Ranking minibinder variants against a MoaD/ThiS family protein

The starting design was a 90-residue minibinder modelled against a MoaD/ThiS family protein from Bacillaceae, with its last strand paired alongside a strand of the target. Every structure and change in binding described here was computed, not measured.

Target sequence: MANYLKQENQLIVWPVLKEVTENDLFQGSIGLRARYDMTNKELLGSCLDAWKADKEKNYRLFLIRADGQVEISLNGTVKEAGIRNGDYLEIVVA

Starting design: DDNNVKGIPTTVDKTEDGAIITVEVDDGEIIIEITIEKKEDGDYVLKEVIAKDKNGEELPMSIEIEKDGKTVFIYLVIKNKEIFLLIRLN

Computed backbone of the complex, before any changes:
Amino acid sequence: MANYLKQENQLIVWPVLKEVTENDLFQGSIGLRARYDMTNKELLGSCLDAWKADKEKNYRLFLIRADGQVEISLNGTVKEAGIRNGDYLEIVVA
Amino acid sequence: DDNNVKGIPTTVDKTEDGAIITVEVDDGEIIIEITIEKKEDGDYVLKEVIAKDKNGEELPMSIEIEKDGKTVFIYLVIKNKEIFLLIRLN
């Protein structure tokens, strides 16, 4: 993937809300610009806005990599969670 | 810094030869149609990406496409908005 970052503190992430973006032909995602200093709660909010998801529900956020998935604490920052440019995130209704 | 697109309902219309994926951006002000074709060998490929306004008129766009295995990355600039799309073909 080409480098689309405009600032040093910026990254692009690929959030997936399976009940909205998955079907039997493909899995789709829309990339979001984020900052390393945002909280993961703020990042979740941006992901929910992208799909007009119900913000009154409780959600869990997961970092998805080839070796498995790790739940992300909503109270920490993107940087503290170890999220990197191009990472895939999964959002699950709690 | 939170210049991300919002409110993106996505619909998929399956066809005999693949699918048409419609992505609505900014409450339908930008409509992106992505055509996926199933080849004879069973693989799916991206055939076409078109941007339209709410009246169906084609919008000028800047587009960059990168394929990595079954993943297609699409970067679009339409009406001064950057849109990042990812499609993993099953």

Binder Phe84, Leu86 and Arg88 formed backbone hydrogen bonds with target Gly31, Ser29 and Gln27. Binder Glu82 made salt bridges with target Lys6 and Arg33, while binder Ile21 and Ile87 lay against target Phe26. The binder's N-terminal loop ran past target Arg33, Asp49 and Ile30. All mutations were in the binder, and each variant was compared with the incumbent, the best design up to that point.

With glutamine in place of Asp1 and histidine in place of Lys14, predicted association was on par with the starting design, which remained the incumbent. Position 1 had no stable contact either way. His14, on the first strand, still touched target Leu25 but gave up lysine's salt bridge to target Asp24, suggesting that this charge pair contributed little.

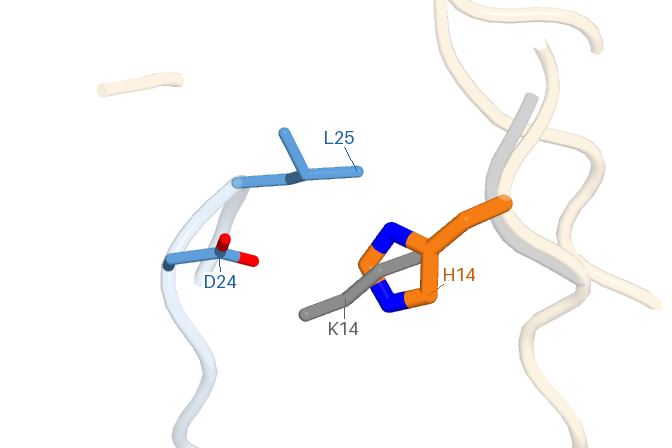
Histidine (orange) in place of Lys14 (gray) near target Asp24 and Leu25 (blue), with the old binder laid onto the new pose. In every panel, a dashed line is a polar contact in that particular model; the discussion ignores those that don't recur across predictions.

Introducing aspartate in place of Phe84 and methionine in place of Asn90 lowered predicted binding. Phe84 had sat among target Tyr4, Ile12, Trp14, Gly31 and Arg33, and the terminal Asn90 had hydrogen-bonded to the target backbone at Asn23 and Leu25. The variant could not be placed reliably, so its contacts are unknown. A carboxylate should suit that largely nonpolar patch poorly, and methionine lacks asparagine's amide, so either mutation could have been responsible.

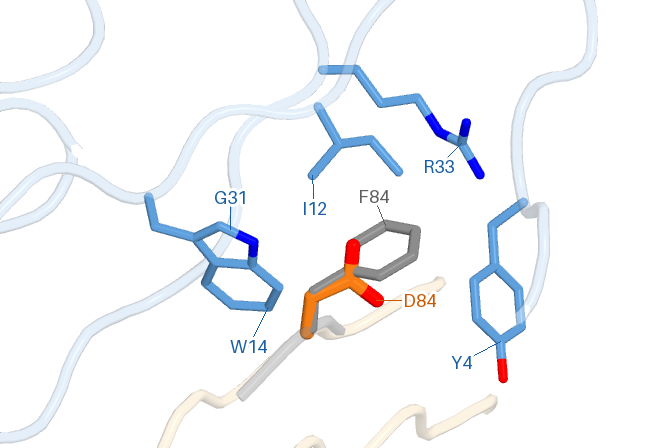
Aspartate in place of Phe84, laid onto the earlier pose beside target Tyr4, Ile12, Trp14, Gly31 and Arg33.

What leucine in place of Tyr75 did to computed binding was leave it essentially as it was. Both side chains reached from the sixth strand to target Tyr4, so this contact apparently did not require an aromatic ring.

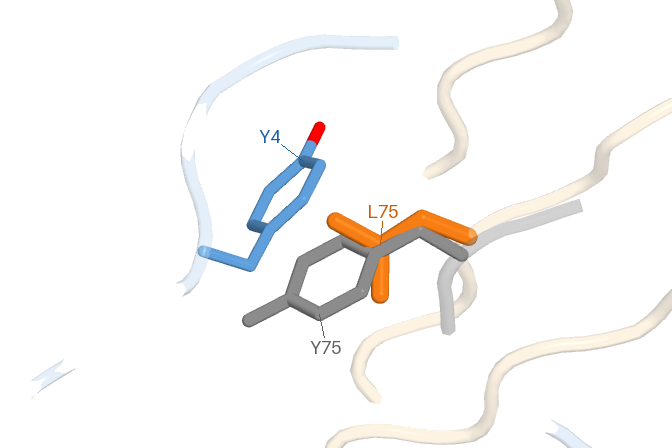
Leucine in place of Tyr75, beside target Tyr4.

For the binder carrying tyrosine in place of Lys14 and arginine in place of Tyr75, modelled association was level with the incumbent's. Tyr14 kept the contact with target Leu25, and the salt bridge to target Asp24 again disappeared without evident cost. Arg75 lay against target Tyr4, as binder Glu64 now did too.

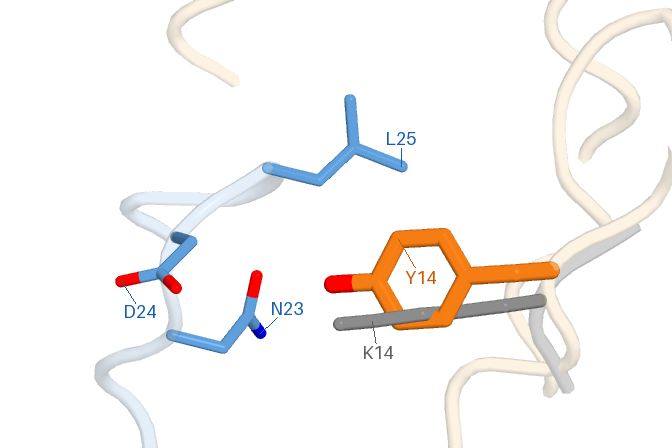
Tyrosine in place of Lys14, with target Asn23, Asp24 and Leu25.

Putting leucine in place of Asn4 and methionine in place of Gly18 left predicted binding intact. In the N-terminal loop, Leu4 still rested on target Leu32 and Arg33 but lacked asparagine's hydrogen bond to the Arg33 backbone. Gly18, in another loop, had grazed target Leu25, whereas Met18 found no lasting partner. New packing elsewhere, including binder Val5 on target Ile30, may have offset the lost bond.

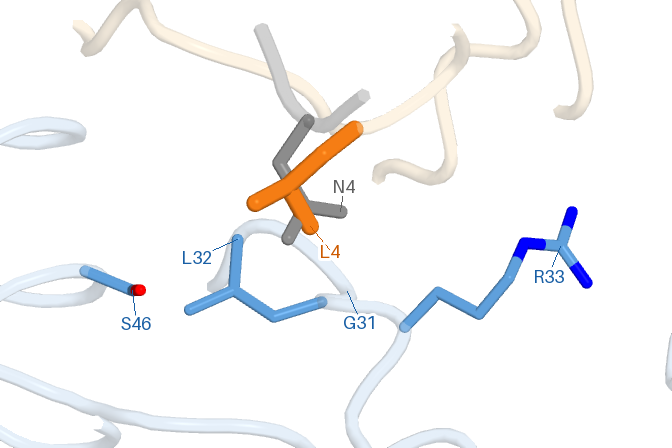
Leucine in place of Asn4, with target Gly31, Leu32, Arg33 and Ser46.

The effect of threonine in place of Ile8 was to strengthen predicted binding, and this variant became the incumbent. In the N-terminal loop, isoleucine had touched target Ile30, whereas threonine met target Lys52. A smaller, polar side chain may have let the loop settle more comfortably, though the exchange of contacts alone does not explain the gain.

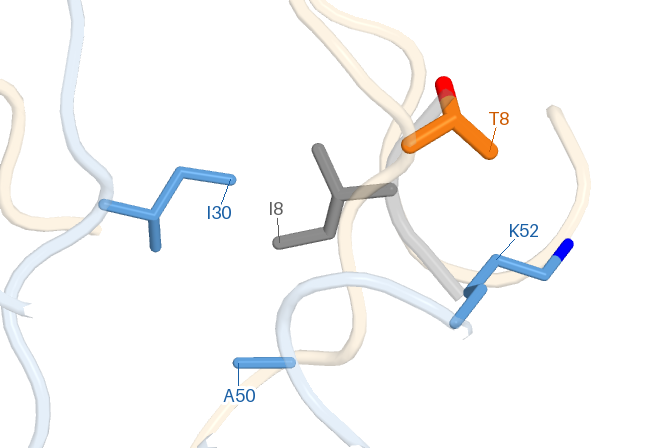
Threonine in place of Ile8, with target Ile30, Ala50 and Lys52.

With glutamine in place of Asp1 and glutamine in place of Leu89, predicted association was favored over the incumbent's, and both were carried forward. Asp1 had by now formed a salt bridge with target Arg35, which Gln1 gave up. On the last strand, Gln89 touched target Phe26 just as leucine had. Binder Thr8 gained packing on target Ile30 and hydrogen bonds to the backbone of target Ala50, so the benefit may have been indirect. Neither mutation was tested alone.

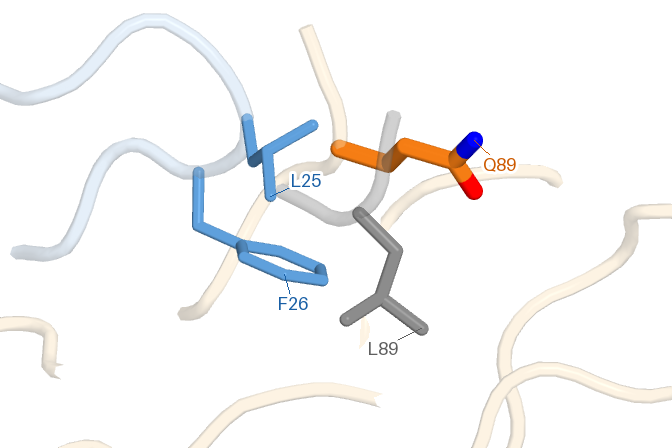
Glutamine in place of Leu89, with target Leu25 and Phe26.

Introducing isoleucine in place of Thr8 and asparagine in place of Tyr75 reduced computed binding. Ile8 kept its contact with target Ile30 and its backbone bond to target Ala50, but had no hydroxyl for the side-chain bond. Asn75 stayed against target Tyr4 and added a hydrogen bond to it. Undoing the earlier gain at position 8 is the likelier cause, although Asn75 may have contributed.

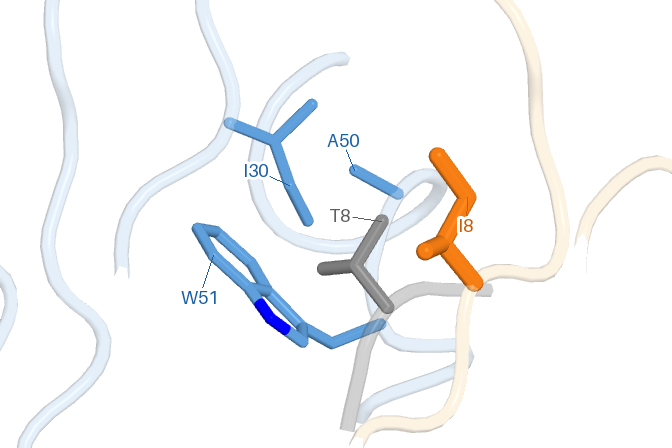
Isoleucine in place of Thr8, with target Ile30, Ala50 and Trp51.

Glutamate in place of Asp2 left modelled binding much as it was and was not kept. The longer acid preserved the loop's salt bridge to target Arg35 and added packing against target Arg33 and Arg35. Meanwhile, binder Thr8 lost its hold on target Ile30 and Ala50, so gains and losses may have cancelled.

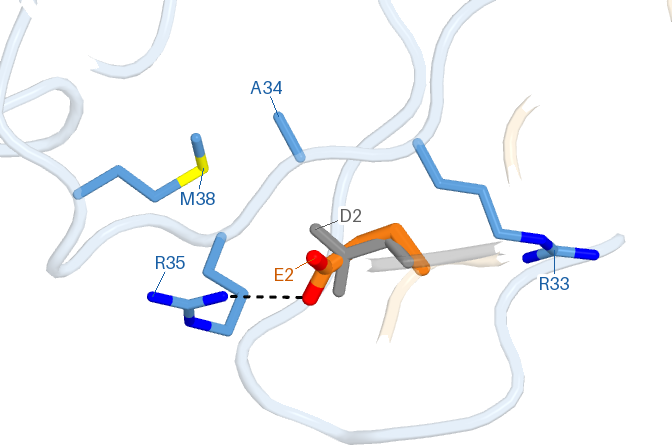
Glutamate in place of Asp2, with target Arg33, Ala34, Arg35 and Met38.

For the binder carrying leucine in place of Val5, predicted association was disfavored relative to the incumbent. Valine had only brushed target Ile30 and Ala50, and leucine brushed Ala50 alone. The extra bulk seems to have disturbed the surrounding loop: binder Asp2 lost its salt bridge to target Arg35, and binder Thr8 its backbone bond to target Ala50.

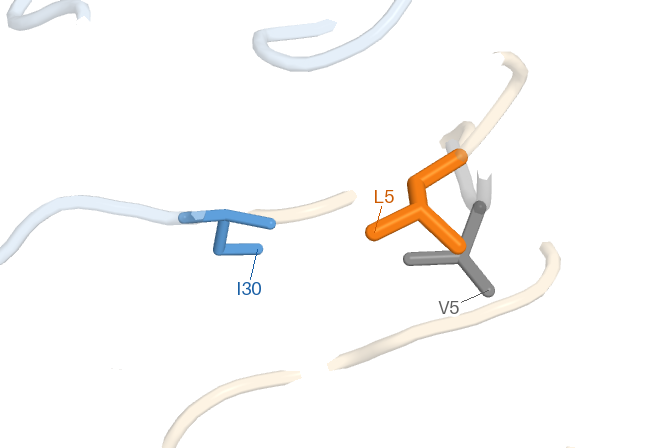
Leucine in place of Val5, near target Ile30.

Introducing glutamate in place of Ala19 and arginine in place of Ile87 lowered expected binding. Both original residues, on the second and last strands, had touched target Phe26. Arg87 still did, but Glu19 made no stable contact. Charged groups probably suit the surroundings of that ring poorly, although binder Thr8 also lost contacts with target Ile30 and Ala50.

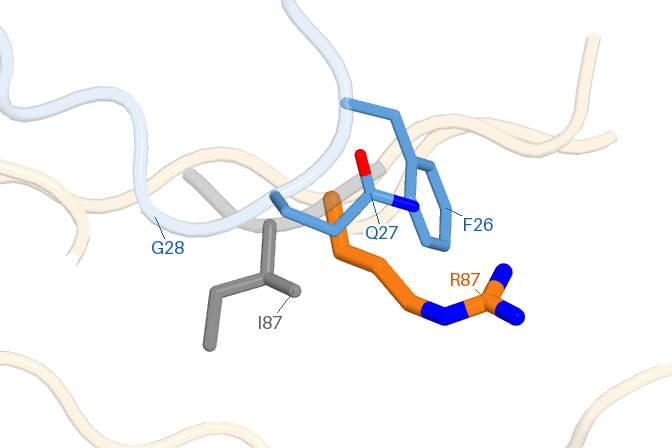
Arginine in place of Ile87, with target Phe26, Gln27 and Gly28.

What glutamate in place of Asn4 and isoleucine in place of Glu82 did to predicted binding was weaken it greatly. Glu4 kept none of asparagine's contacts with target Leu32 and Arg33. Ile82, on the last strand, could not make the salt bridges to target Lys6 and Arg33, and merely skimmed target Tyr4 and Arg33. Removing both partners from Arg33 at once may explain the size of the drop.

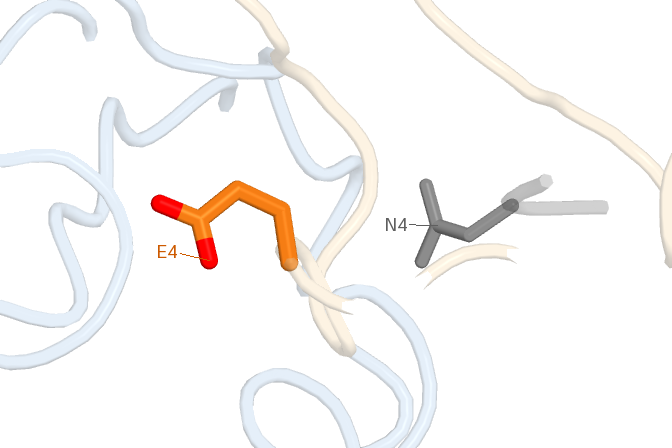
Glutamate in place of Asn4, with the old binder laid onto the new pose and no target residue near enough to draw.

With methionine in place of Asn4 and alanine in place of Val12, modelled association was less favorable than the incumbent's. Met4 touched target Leu32 but lost both the packing and the hydrogen bond at target Arg33. On the first strand, the shorter Ala12 scarcely reached target Asn23, against which valine had rested. Either loss could have mattered.

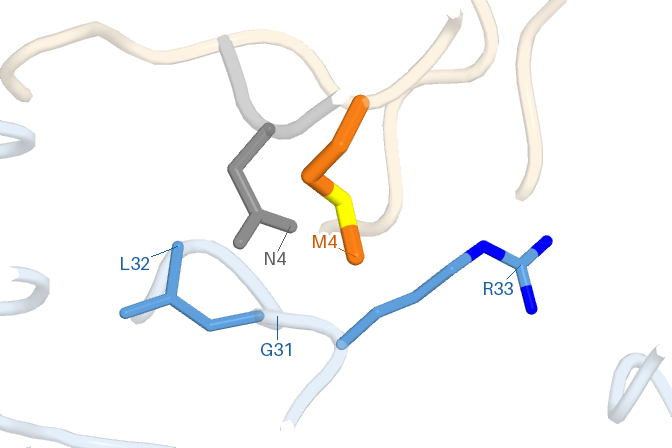
Methionine in place of Asn4, with target Gly31, Leu32 and Arg33.

Putting aspartate in place of Asn4 and arginine in place of Tyr75 decreased predicted binding. Arg75 kept the contact with target Tyr4 and had been tolerated earlier, which points toward position 4. Aspartate resembles asparagine in shape, but its side chain cannot donate a hydrogen bond, and it retained only a glancing contact with target Arg33. Since leucine had been tolerated without that bond, lost packing may have mattered more.

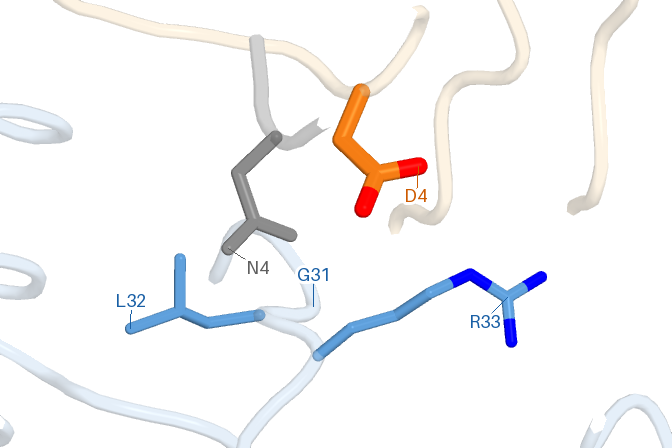
Aspartate in place of Asn4, with target Gly31, Leu32 and Arg33.

The effect of serine in place of Val23 and asparagine in place of Asp27 was to leave computed binding about the same. Ser23, on the second strand, lost valine's contact with target Ile30, and the neutral Asn27, in a loop, gave up the salt bridge to target Lys52. Binder Thr8 also let go of target Ile30 and Ala50, while binder Pro9 met target Trp51. The contacts do not explain why these losses cost so little.

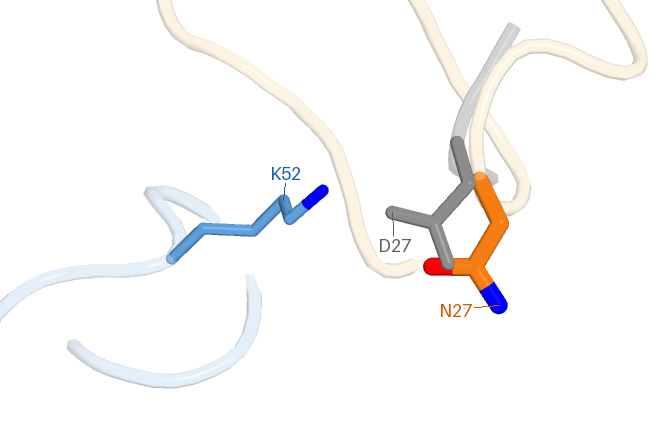
Asparagine in place of Asp27, near target Lys52.

For the binder carrying phenylalanine in place of both Glu66 and Thr71, predicted association was on par with the incumbent's. Phe66, on the fifth strand, still lay against target Met1 but lacked glutamate's hydrogen bonds to the backbone of target Met1 and Ala2. Phe71, on the sixth, lost threonine's faint contact with target Tyr88. The added rings apparently found nothing new to grip.

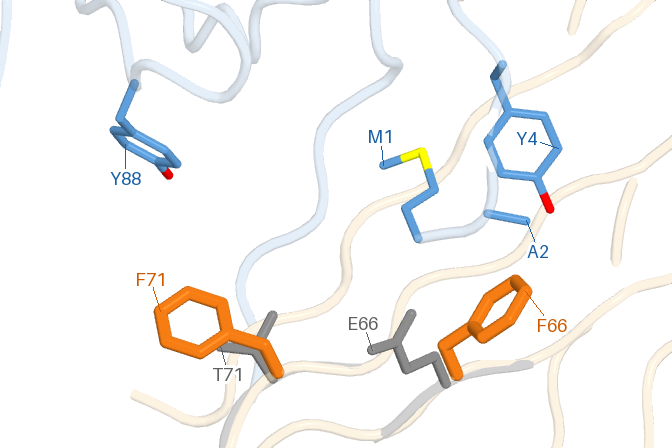
Phenylalanine in place of Glu66 and Thr71, with target Met1, Ala2, Tyr4 and Tyr88.

Introducing asparagine in place of Pro9 and methionine in place of Thr10 raised predicted binding greatly, and both were kept. On the first strand, position 9 traded a light touch on target Lys52 for one on target Val20. Thr10 had made no stable contact, but Met10 reached target Gly28, and binder Thr8 gained packing on target Trp51. Methionine may fill the room left by glycine's missing side chain, and removing proline may have relaxed the backbone, but their contributions were not separated.

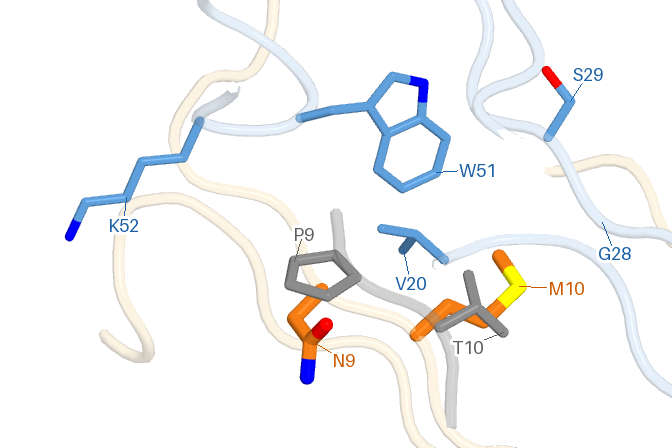
Methionine in place of Thr10 and asparagine in place of Pro9, with target Val20, Gly28, Ser29, Trp51 and Lys52.

That variant was the best overall, carrying Gln1, Thr8, Asn9, Met10 and Gln89. Its interface was modelled with confidence, and it was predicted to bind far better than the starting design.

Final design: QDNNVKGTNMTVDKTEDGAIITVEVDDGEIIIEITIEKKEDGDYVLKEVIAKDKNGEELPMSIEIEKDGKTVFIYLVIKNKEIFLLIRQN

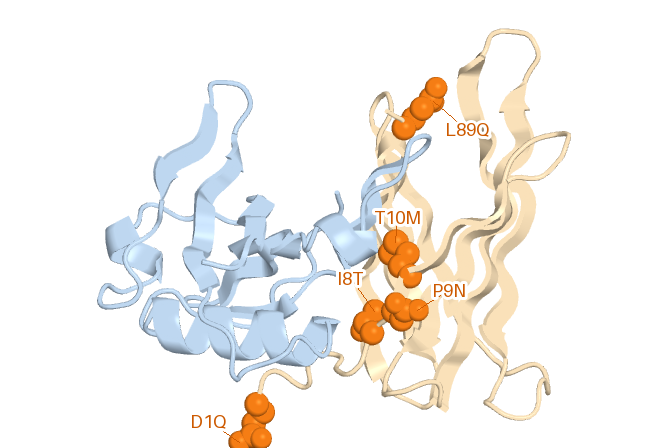
The whole final complex, with the target pale blue, the binder pale orange and side chains that differ from the start as orange spheres.

Against this target, the predictions favor a binder strand paired with target Gln27 through Gly31 and lined with nonpolar side chains: binder Phe84 and Leu86 on target Trp14, and binder Ile87 on target Phe26. They also favor an acid at binder position 82, facing target Lys6 and Arg33, and a residue at position 4, such as asparagine, that stays against both target Leu32 and Arg33. These preferences rest on modelled contacts and paired mutations, whereas threonine's advantage over isoleucine at binder position 8 was seen in isolation. Asn9 with Met10 gave the largest predicted gain, and Gln1 with Gln89 also helped.

Binder positions 14, 27, 66 and 75 appeared more forgiving. The predictions argue against extra bulk at binder position 5, and against combinations that bring charge into the nonpolar patches around target Trp14 and Phe26 or strip target Arg33 of its partners.